User: The target is a DUF4333 domain-containing protein from Streptomyces, and the binder is a 92-residue minibinder.
Target sequence: MLEADASPAAGAAFSEQLEYELRGRTLKMAGAPGATTATCPDGLESSKGTTTTCSVTYDGLKVEWTVRIGDNAAWSDQYVQYEATPNSGILTRDGVARLLYGNYSTMDYALCNDIPAAALVPLNTESKYRCEIVFPGKQPTGYASPVRATEAGPRAA
Starting binder sequence: NEEIEEYLFIIKERLREEGREREPVRLREVLEDEEEFKEFSKIIRKLIEELKGSDLIKLTDKDGDDYFFGIDKDGDIWVIEDPSPTKGFLPK

Backbone model:
């Protein structure tokens, strides 16, 4: 599980809570550990209908998150629902490796085109990065499938 | 923790059976067995108490699915499976 470091203190301002949350979501998207920062507007209100944009960096790559605040949680008026949508995806070499070994635990290796340590890519669509899975005792066939970034982490195809 | 995993599995299956995925429900409604409800309630209350003034915890099952548990003002425990990768809950 990927979590941002330095969780906010109890009673921290709503903007600090949101900043921490978005760092965690950006790490989940990247699928690998990395240094994150986040900045939301100061004095952000937690009232229903509030919309804001926060800037998050992952290892120097910048993603903007649009956040909309919704209703109170069904069980507590001390919590609010929110929806957060990033303007870009992130693919990482390590995140793709973790995805592929998780999907194909018996694979020998993957052959990918040159995936950088981290890259901004279009979200929820095929990226330019492709990988072929090679199993023990087999030879590469040359057939590689794209990977894509999603809010929940990298996915094959 | 394998015991927690078993309770999360029971909760997931019950929510699917009732068509109540991703909506908040009371823990009593998805753990109908009295012993299971009592035991898991103790676990949840202990975990929440350890979080210093929180009334919400998140547990993640082995499949990576997140579950939020909260205690309302009447002391009832609620559970919700994470509604989506773009949504969540924050303290006000």
Every structure and every effect on binding discussed here is computed, taken from a structure prediction model's scoring of the interface, not measured. The first variant carries one mutation, T60->E, in the binder's first strand. What does it do?

Expert: Predicted binding is essentially unchanged, so the starting design remains the current lead. T60 has no lasting contact with the target, and E60 only grazes the target's M1. The mutation adds a negative charge, but in this model the charge finds no positive partner on the target, which probably explains why so little happens.

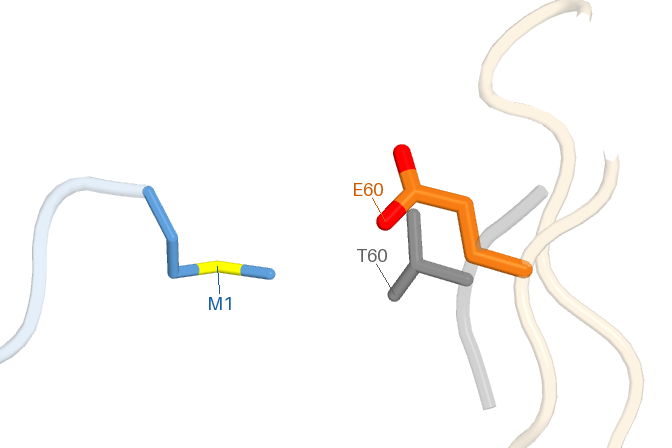
Close-up of T60->E near the target's M1, with the old side chain in gray, the new one in orange and the target residue in blue. Only one of the repeated predictions is pictured each time, with dashes for its possible hydrogen bonds; the text follows the consensus of the predictions, so the two can differ.

User: Now S54->T, in the loop just before that strand. Does the extra methyl group matter?

Expert: Hardly: the variant is predicted to bind about as well as the current lead, which stays in place. S54 touches the target's Y79 only lightly, and T54 does the same. Serine and threonine share a hydroxyl group and differ little in size, so a near-identical result is reasonable at the edge of the contact area.

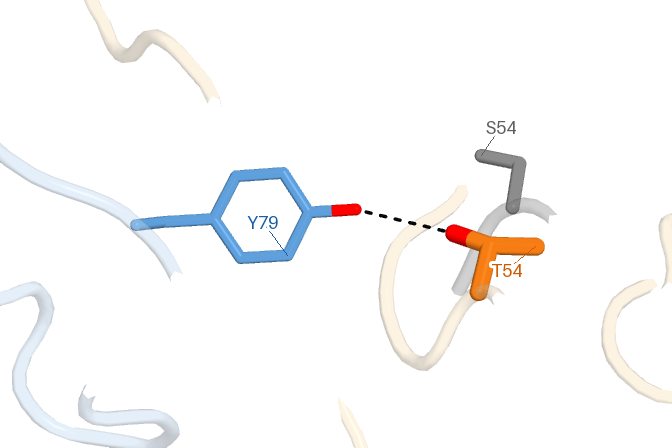
Close-up of S54->T beside the target's Y79.

User: The next variant has two mutations, P24->Q in a loop and P91->R in the fourth strand. How does the pair fare?

Expert: The modelled interaction gets much stronger, and this variant becomes the current lead. P24 packs against the target's A74. Q24 still does, adds A73, and its side chain hydrogen-bonds to the backbone of the target's N72 and A74. P91 packs on the target's Q17 and Y79. R91 keeps Y79, hydrogen-bonds to Q78 and Y79 through its side chain, and to Q17 through its own backbone. Both mutations replace a nonpolar side chain with one that can hydrogen-bond, a likely reason for the gain, but this variant can't divide the credit between them.

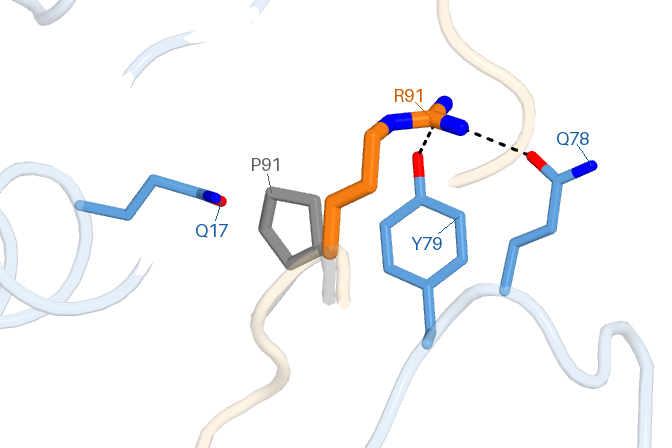
Close-up of P91->R with the target's Q17, Q78 and Y79.

User: With Q24 and R91 in place, what happens if T60->E is tried again?

Expert: This time it is predicted to bind better, and E60 is carried forward in the new current lead. In this background T60 lightly touches the target's K28, and E60 forms a salt bridge with it. Opposite charges attract, so the new pairing is the probable source of the gain. On the starting design the same glutamate met only M1, which suggests that a charge helps here when its partner is within reach.

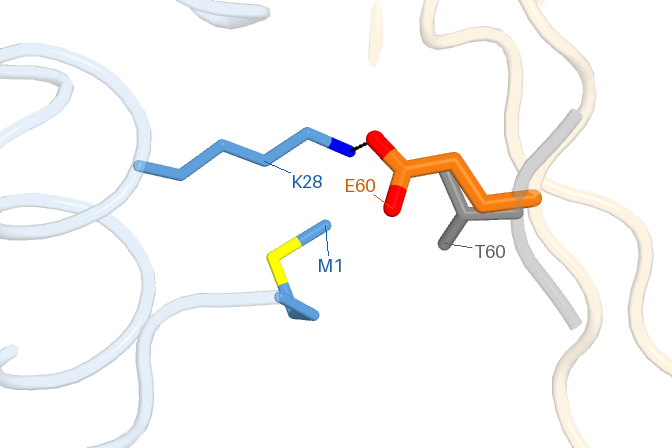
Close-up of T60->E with the target's M1 and K28.

User: Consider W78->F in the third strand together with G88->F in the fourth. One aromatic ring replaces another, and a second ring is added where there was no side chain.

Expert: Predicted binding is far weaker, so the current lead stays. W78 packs on the target's A74 and W75, whereas F78 only brushes W75. F88 does gain packing on the target's R25 and Y82 and keeps the backbone pairing with Y82 that G88 had. However, the whole binder shifts in the model, and Q24 loses its packing on A73 and A74 and its hydrogen bond to A74. Phenylalanine's smaller ring may cover W75 less well, and the bulk at position 88 may be hard to fit, but the two effects can't be separated.

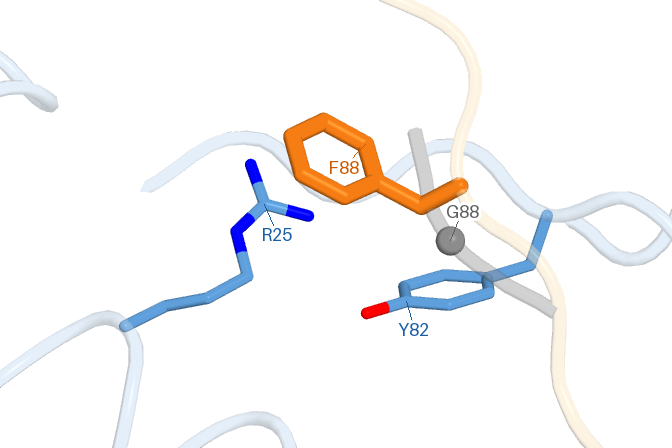
Close-up of G88->F with the target's R25 and Y82.

User: What about T86->P, in the loop leading into the fourth strand?

Expert: The modelled interaction gets weaker, and the mutation is not kept. T86 pairs backbone to backbone with the target's A84. P86 keeps that pairing and packs on the target's R25 and E151, while the binder's D82 gains a salt bridge with R25. Against this, neighbouring P85 loses its backbone hydrogen bond to R25 and its packing on E151, and Q24 loses A73. Perhaps those losses outweigh the gains, though the contacts alone don't settle it.

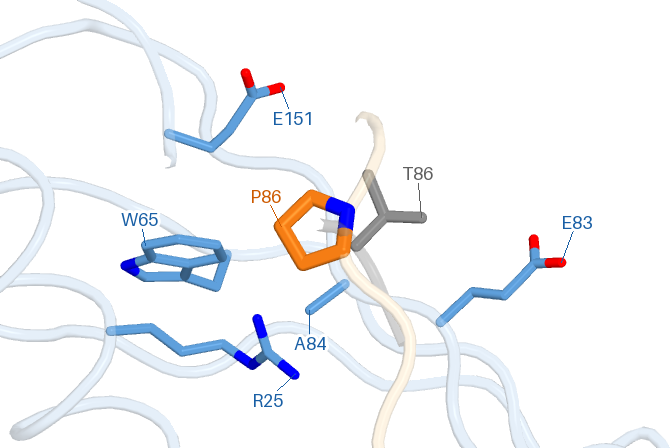
Close-up of T86->P with the target's R25, W65, E83, A84 and E151.

User: K87->I sits in the fourth strand, where K87 has a salt bridge to the target's E83. What does swapping a charge for a greasy side chain do?

Expert: It is predicted to bind better, and I87 joins the current lead. K87 also packs on E83 and hydrogen-bonds to the target's Q81, all of which I87 gives up. In exchange I87 packs on Q81, Q24 gains a hydrogen bond to Q81, and the backbone hydrogen bond from position 87 to the target's R25 survives. Elsewhere, G64 loses a backbone hydrogen bond to the target's K28, and the binder's K58 comes near that same positive charge. The contacts don't fully explain the gain; one inference is that the nonpolar side chain suits the strand better than the salt bridge did.

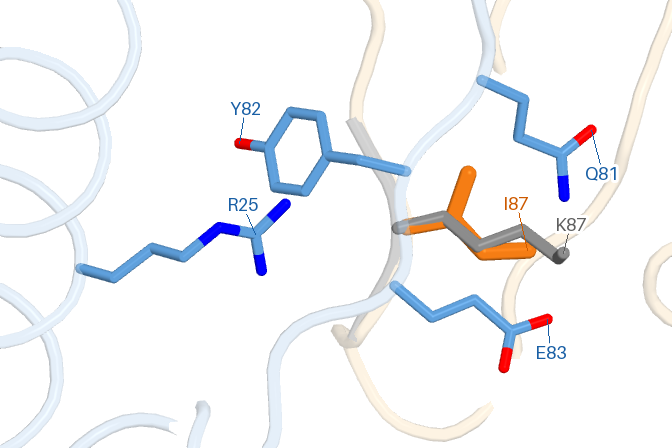
Close-up of K87->I with the target's R25, Q81, Y82 and E83.

User: Here are three mutations at once: R28->E in a loop, and G64->D and G70->A in the second strand. How does the trio do?

Expert: Predicted binding is stronger, and all three are carried into the current lead. The binder's residue 28 has no lasting target contact either before or after. G64 only skims the target's A152 and R155, while D64 packs on A152, forms a salt bridge with R155 and makes a backbone hydrogen bond to K28. A70 packs on W75, which G70 scarcely reaches. The binder's L56 does lose its packing on Y79. The acid facing a positive residue is the most visible new contact, but the trio was tested only together.

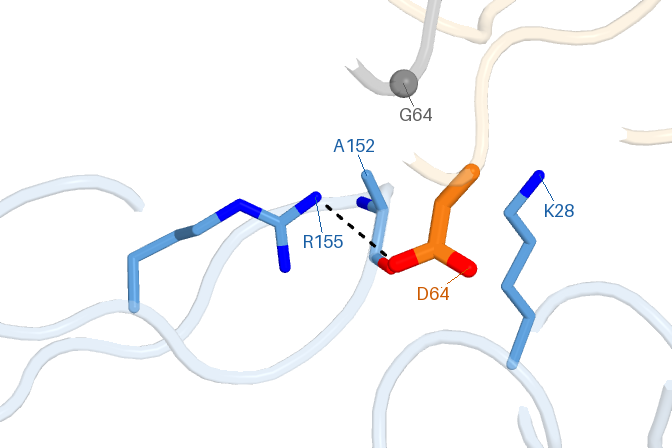
Close-up of G64->D with the target's K28, A152 and R155.

User: Another trio: W78->V in the third strand, with I87->Q and G88->M in the fourth.

Expert: This variant is predicted to bind much worse, and the current lead holds. V78 still packs on W75 but loses A74. Q87 gives up the packing on Q81 and the backbone hydrogen bond to R25, keeping just a light touch on Y82. M88 retains the backbone pairing with Y82 and adds packing there. Q24 also loses its hydrogen bond to Q81, and D63 its backbone hydrogen bond to R155. Valine is much smaller than tryptophan and not aromatic, which may hurt against W75, but no single mutation can be blamed.

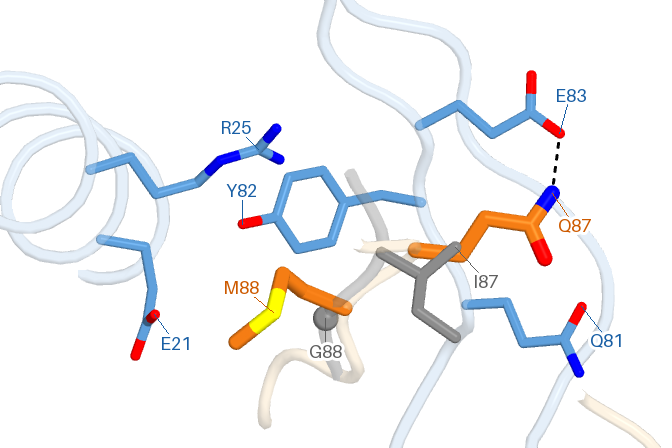
Close-up of G88->M and I87->Q with the target's E21, R25, Q81, Y82 and E83.

User: Q24->L tests position 24 alone. Leucine is similar in size but nonpolar. Is that enough?

Expert: No, the modelled interaction gets far weaker, and Q24 stays. Q24 packs on the target's A74 and hydrogen-bonds to that residue's backbone and to Q81. L24 has no lasting target contact. E60 also loses K28 and ends up near the target's E3, a like charge, although S54 and D55 gain hydrogen bonds to S76 and Y79. A leucine side chain can't hydrogen-bond, so the lost polarity is the likely root of the drop.

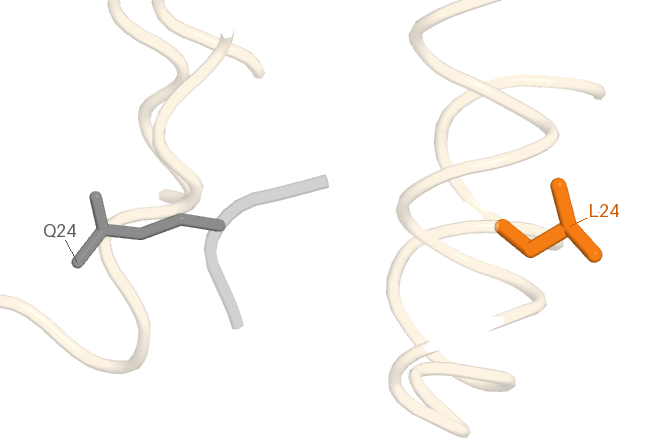
Close-up of Q24->L, with the old binder laid over the new pose and no target residue near enough to be drawn.

User: K58->D, in the first strand, reverses a charge. K58 only grazes the target's M1. What follows?

Expert: Predicted binding is weaker, so K58 remains. D58 touches nothing on the target steadily. The changes appear at neighbouring positions: E60 loses its packing on K28, and D64 loses its backbone hydrogen bond to the same residue. Those losses fit the result, but the contacts don't show why a change at position 58 should cause them.

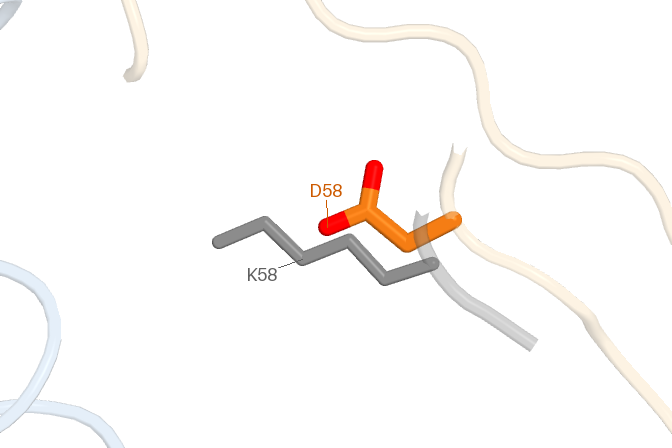
Close-up of K58->D, where no target residue is near enough to be drawn.

User: Two second-strand mutations come together now, D64->I and A70->V, both toward larger nonpolar side chains.

Expert: The pair is predicted to bind far worse, and neither is kept. D64 has a salt bridge with R155, packing on A152 and a backbone hydrogen bond to K28. I64 packs on A152 and R155 but has neither the salt bridge nor the hydrogen bond. V70 packs on W75 just as A70 does. E60's packing on K28 and D63's backbone hydrogen bond to R155 disappear as well. Losing a negative charge beside a positive residue is a plausible cause, though A70->V may contribute.

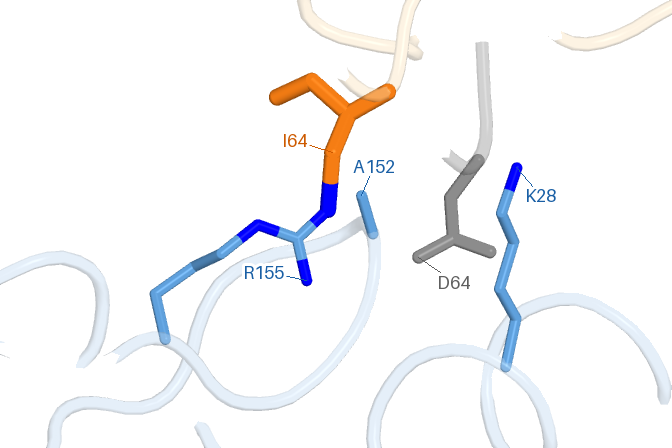
Close-up of D64->I with the target's K28, A152 and R155.

User: R22->T, in a loop, removes a salt bridge with the target's E83. How much does that cost?

Expert: Almost nothing: predicted binding is about the same, and the current lead is unchanged. T22 has no steady contact with the target, so the salt bridge simply goes. It seems to contribute little in the model, perhaps because charged side chains also interact well with water.

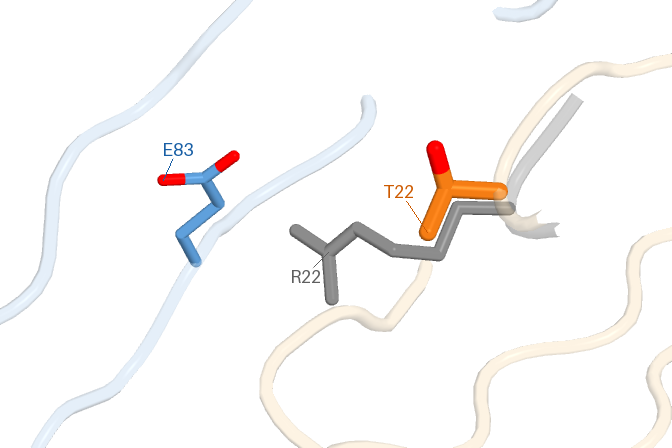
Close-up of R22->T with the target's E83.

User: What if three residues at the end of the binder change together: F89->Y, L90->E and K92->R?

Expert: Predicted binding drops sharply, and the current lead stays. Y89 keeps F89's packing on A73, W75 and Q81 and adds a hydrogen bond to Q81. R92 keeps its contact with N72 and gains hydrogen bonds to S46, but loses packing on Q78 and Y79. L90 packs on the target's F14, Q17, L18, E21 and Y82; E90 loses L18 and places its negative charge near E21. That charge, in a largely nonpolar contact, is the likeliest problem, but the variant doesn't isolate it.

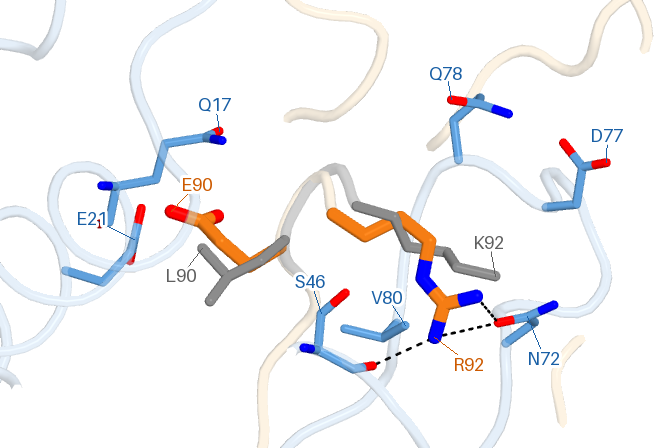
Close-up of L90->E and K92->R with the target's Q17, E21, S46, N72, D77, Q78 and V80.

User: K73->R, in a loop, keeps the positive charge. Does it make a difference?

Expert: It does: the modelled interaction gets weaker, and K73 is retained. Both side chains only brush the target's W75, and D55 even gains a hydrogen bond to Y79. Nothing in the contacts explains the loss.

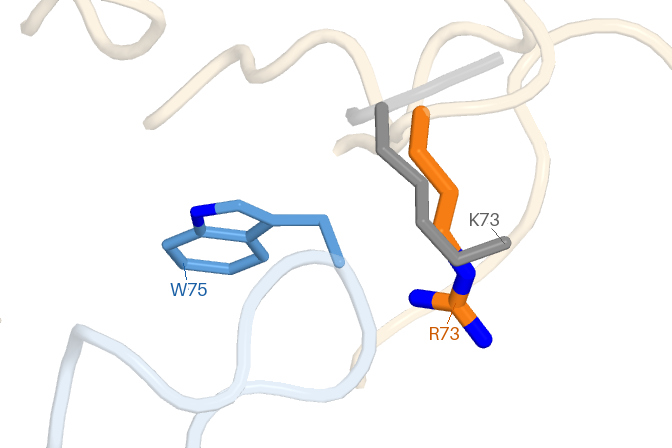
Close-up of K73->R beside the target's W75.

User: E60->D also keeps its charge, on a shorter side chain. What does that do?

Expert: It is predicted to bind worse, so E60 stays. D60 still forms the salt bridge with K28 but no longer packs on K28 or M1, even though D64 gains packing on K28. Aspartate's shorter reach probably costs that extra contact, which suggests that length matters here as well as charge.

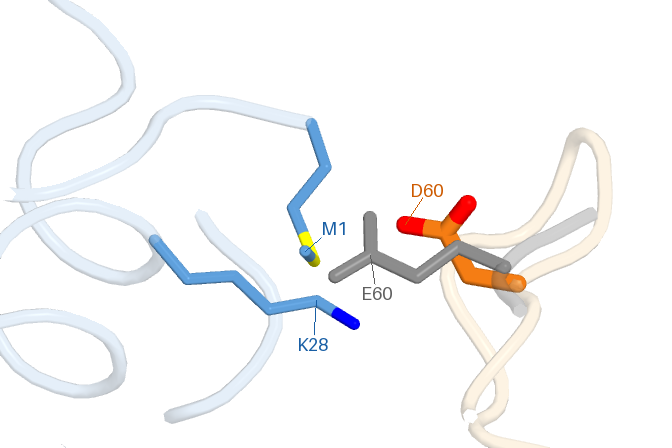
Close-up of E60->D with the target's M1 and K28.

User: D55->A, in the loop before the first strand, cuts a side chain back to a methyl group. D55 packs on Y79.

Expert: Predicted binding stays level, and the current lead is not replaced. A55 lightly touches W75 and Y79, and R91 loses its hydrogen bond to Y79. Since even that loss leaves the prediction where it was, the aspartate's side chain appears to matter little.

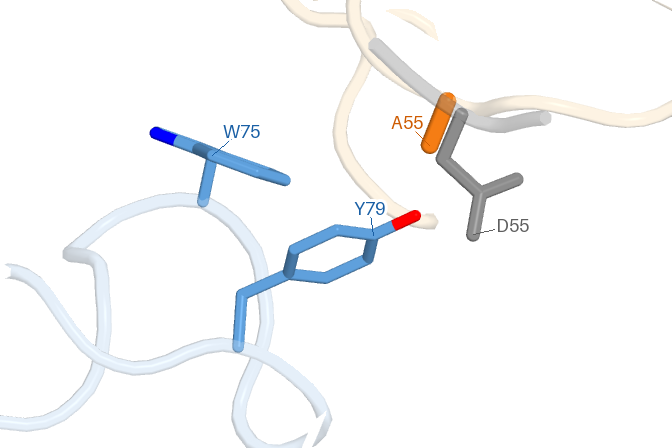
Close-up of D55->A with the target's W75 and Y79.

User: And K58->L in the first strand, P85->R in a loop and L90->F in the fourth strand, all together?

Expert: Predicted binding is weaker, and none of the three is adopted. L58 has no steady target contact. R85 keeps P85's packing on E151 and A152 but brings a positive charge near K28. F90 still packs on F14 and Y82 and adds S46 and V80, but gives up Q17, L18 and E21. D63 and D64 lose their backbone hydrogen bonds to R155 and K28. The like charges and the poorer fit at position 90 may both count, but the trio can't tell them apart.

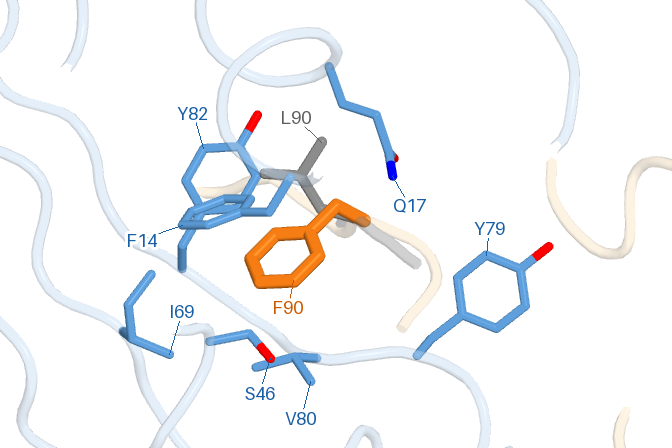
Close-up of L90->F with the target's F14, Q17, S46, I69, Y79, V80 and Y82.

User: Which design comes out on top, then?

Expert: The best is the one carrying P24->Q, P91->R, T60->E, K87->I, R28->E, G64->D and G70->A. Its predicted binding is far stronger than the starting design's.
Final binder sequence: NEEIEEYLFIIKERLREEGREREQVRLEEVLEDEEEFKEFSKIIRKLIEELKGSDLIKLEDKDDDDYFFAIDKDGDIWVIEDPSPTIGFLRK

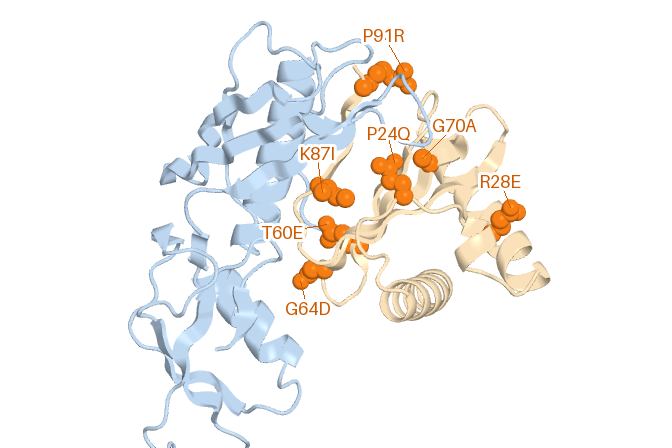
The whole final complex, with the target in pale blue, the binder in pale orange and the side chains that differ from the start as orange spheres.

User: So what does this target want from a binder?

Expert: The predictions favor a nonpolar centre with well-placed polar and charged contacts around it. Around the target's W75, the final design packs L56, A70, W78 and F89. Both replacements of W78 fall far behind, always alongside other mutations, so keeping the large aromatic is the cautious choice. L90 fills a pocket lined by F14, L18 and Y82; glutamate and phenylalanine there both appear in weaker variants, again in company.

The fourth strand also pairs through its backbone with the target's strand, at G88 and L90 among others. Large side chains at 88 occur only in much weaker variants, though never alone. At 87, isoleucine is favored over lysine.

Position 24 gives the clearest lesson: it needs a polar side chain that can hydrogen-bond, as Q24 does and leucine can't. R91 probably helps in a similar way, but it was tested only with Q24. Near the target's K28 and R155, negative side chains are favored. E60 does better than the shorter aspartate, while the support for D64 comes from combined mutations.

What to avoid is a nonpolar residue at 24, proline at 86 and, more tentatively, a negative charge at 90. K58 and K73 are best left alone, though their contacts don't say why. Positions 22, 54 and 55 tolerate the changes tried, so the predictions give little reason to concentrate on them.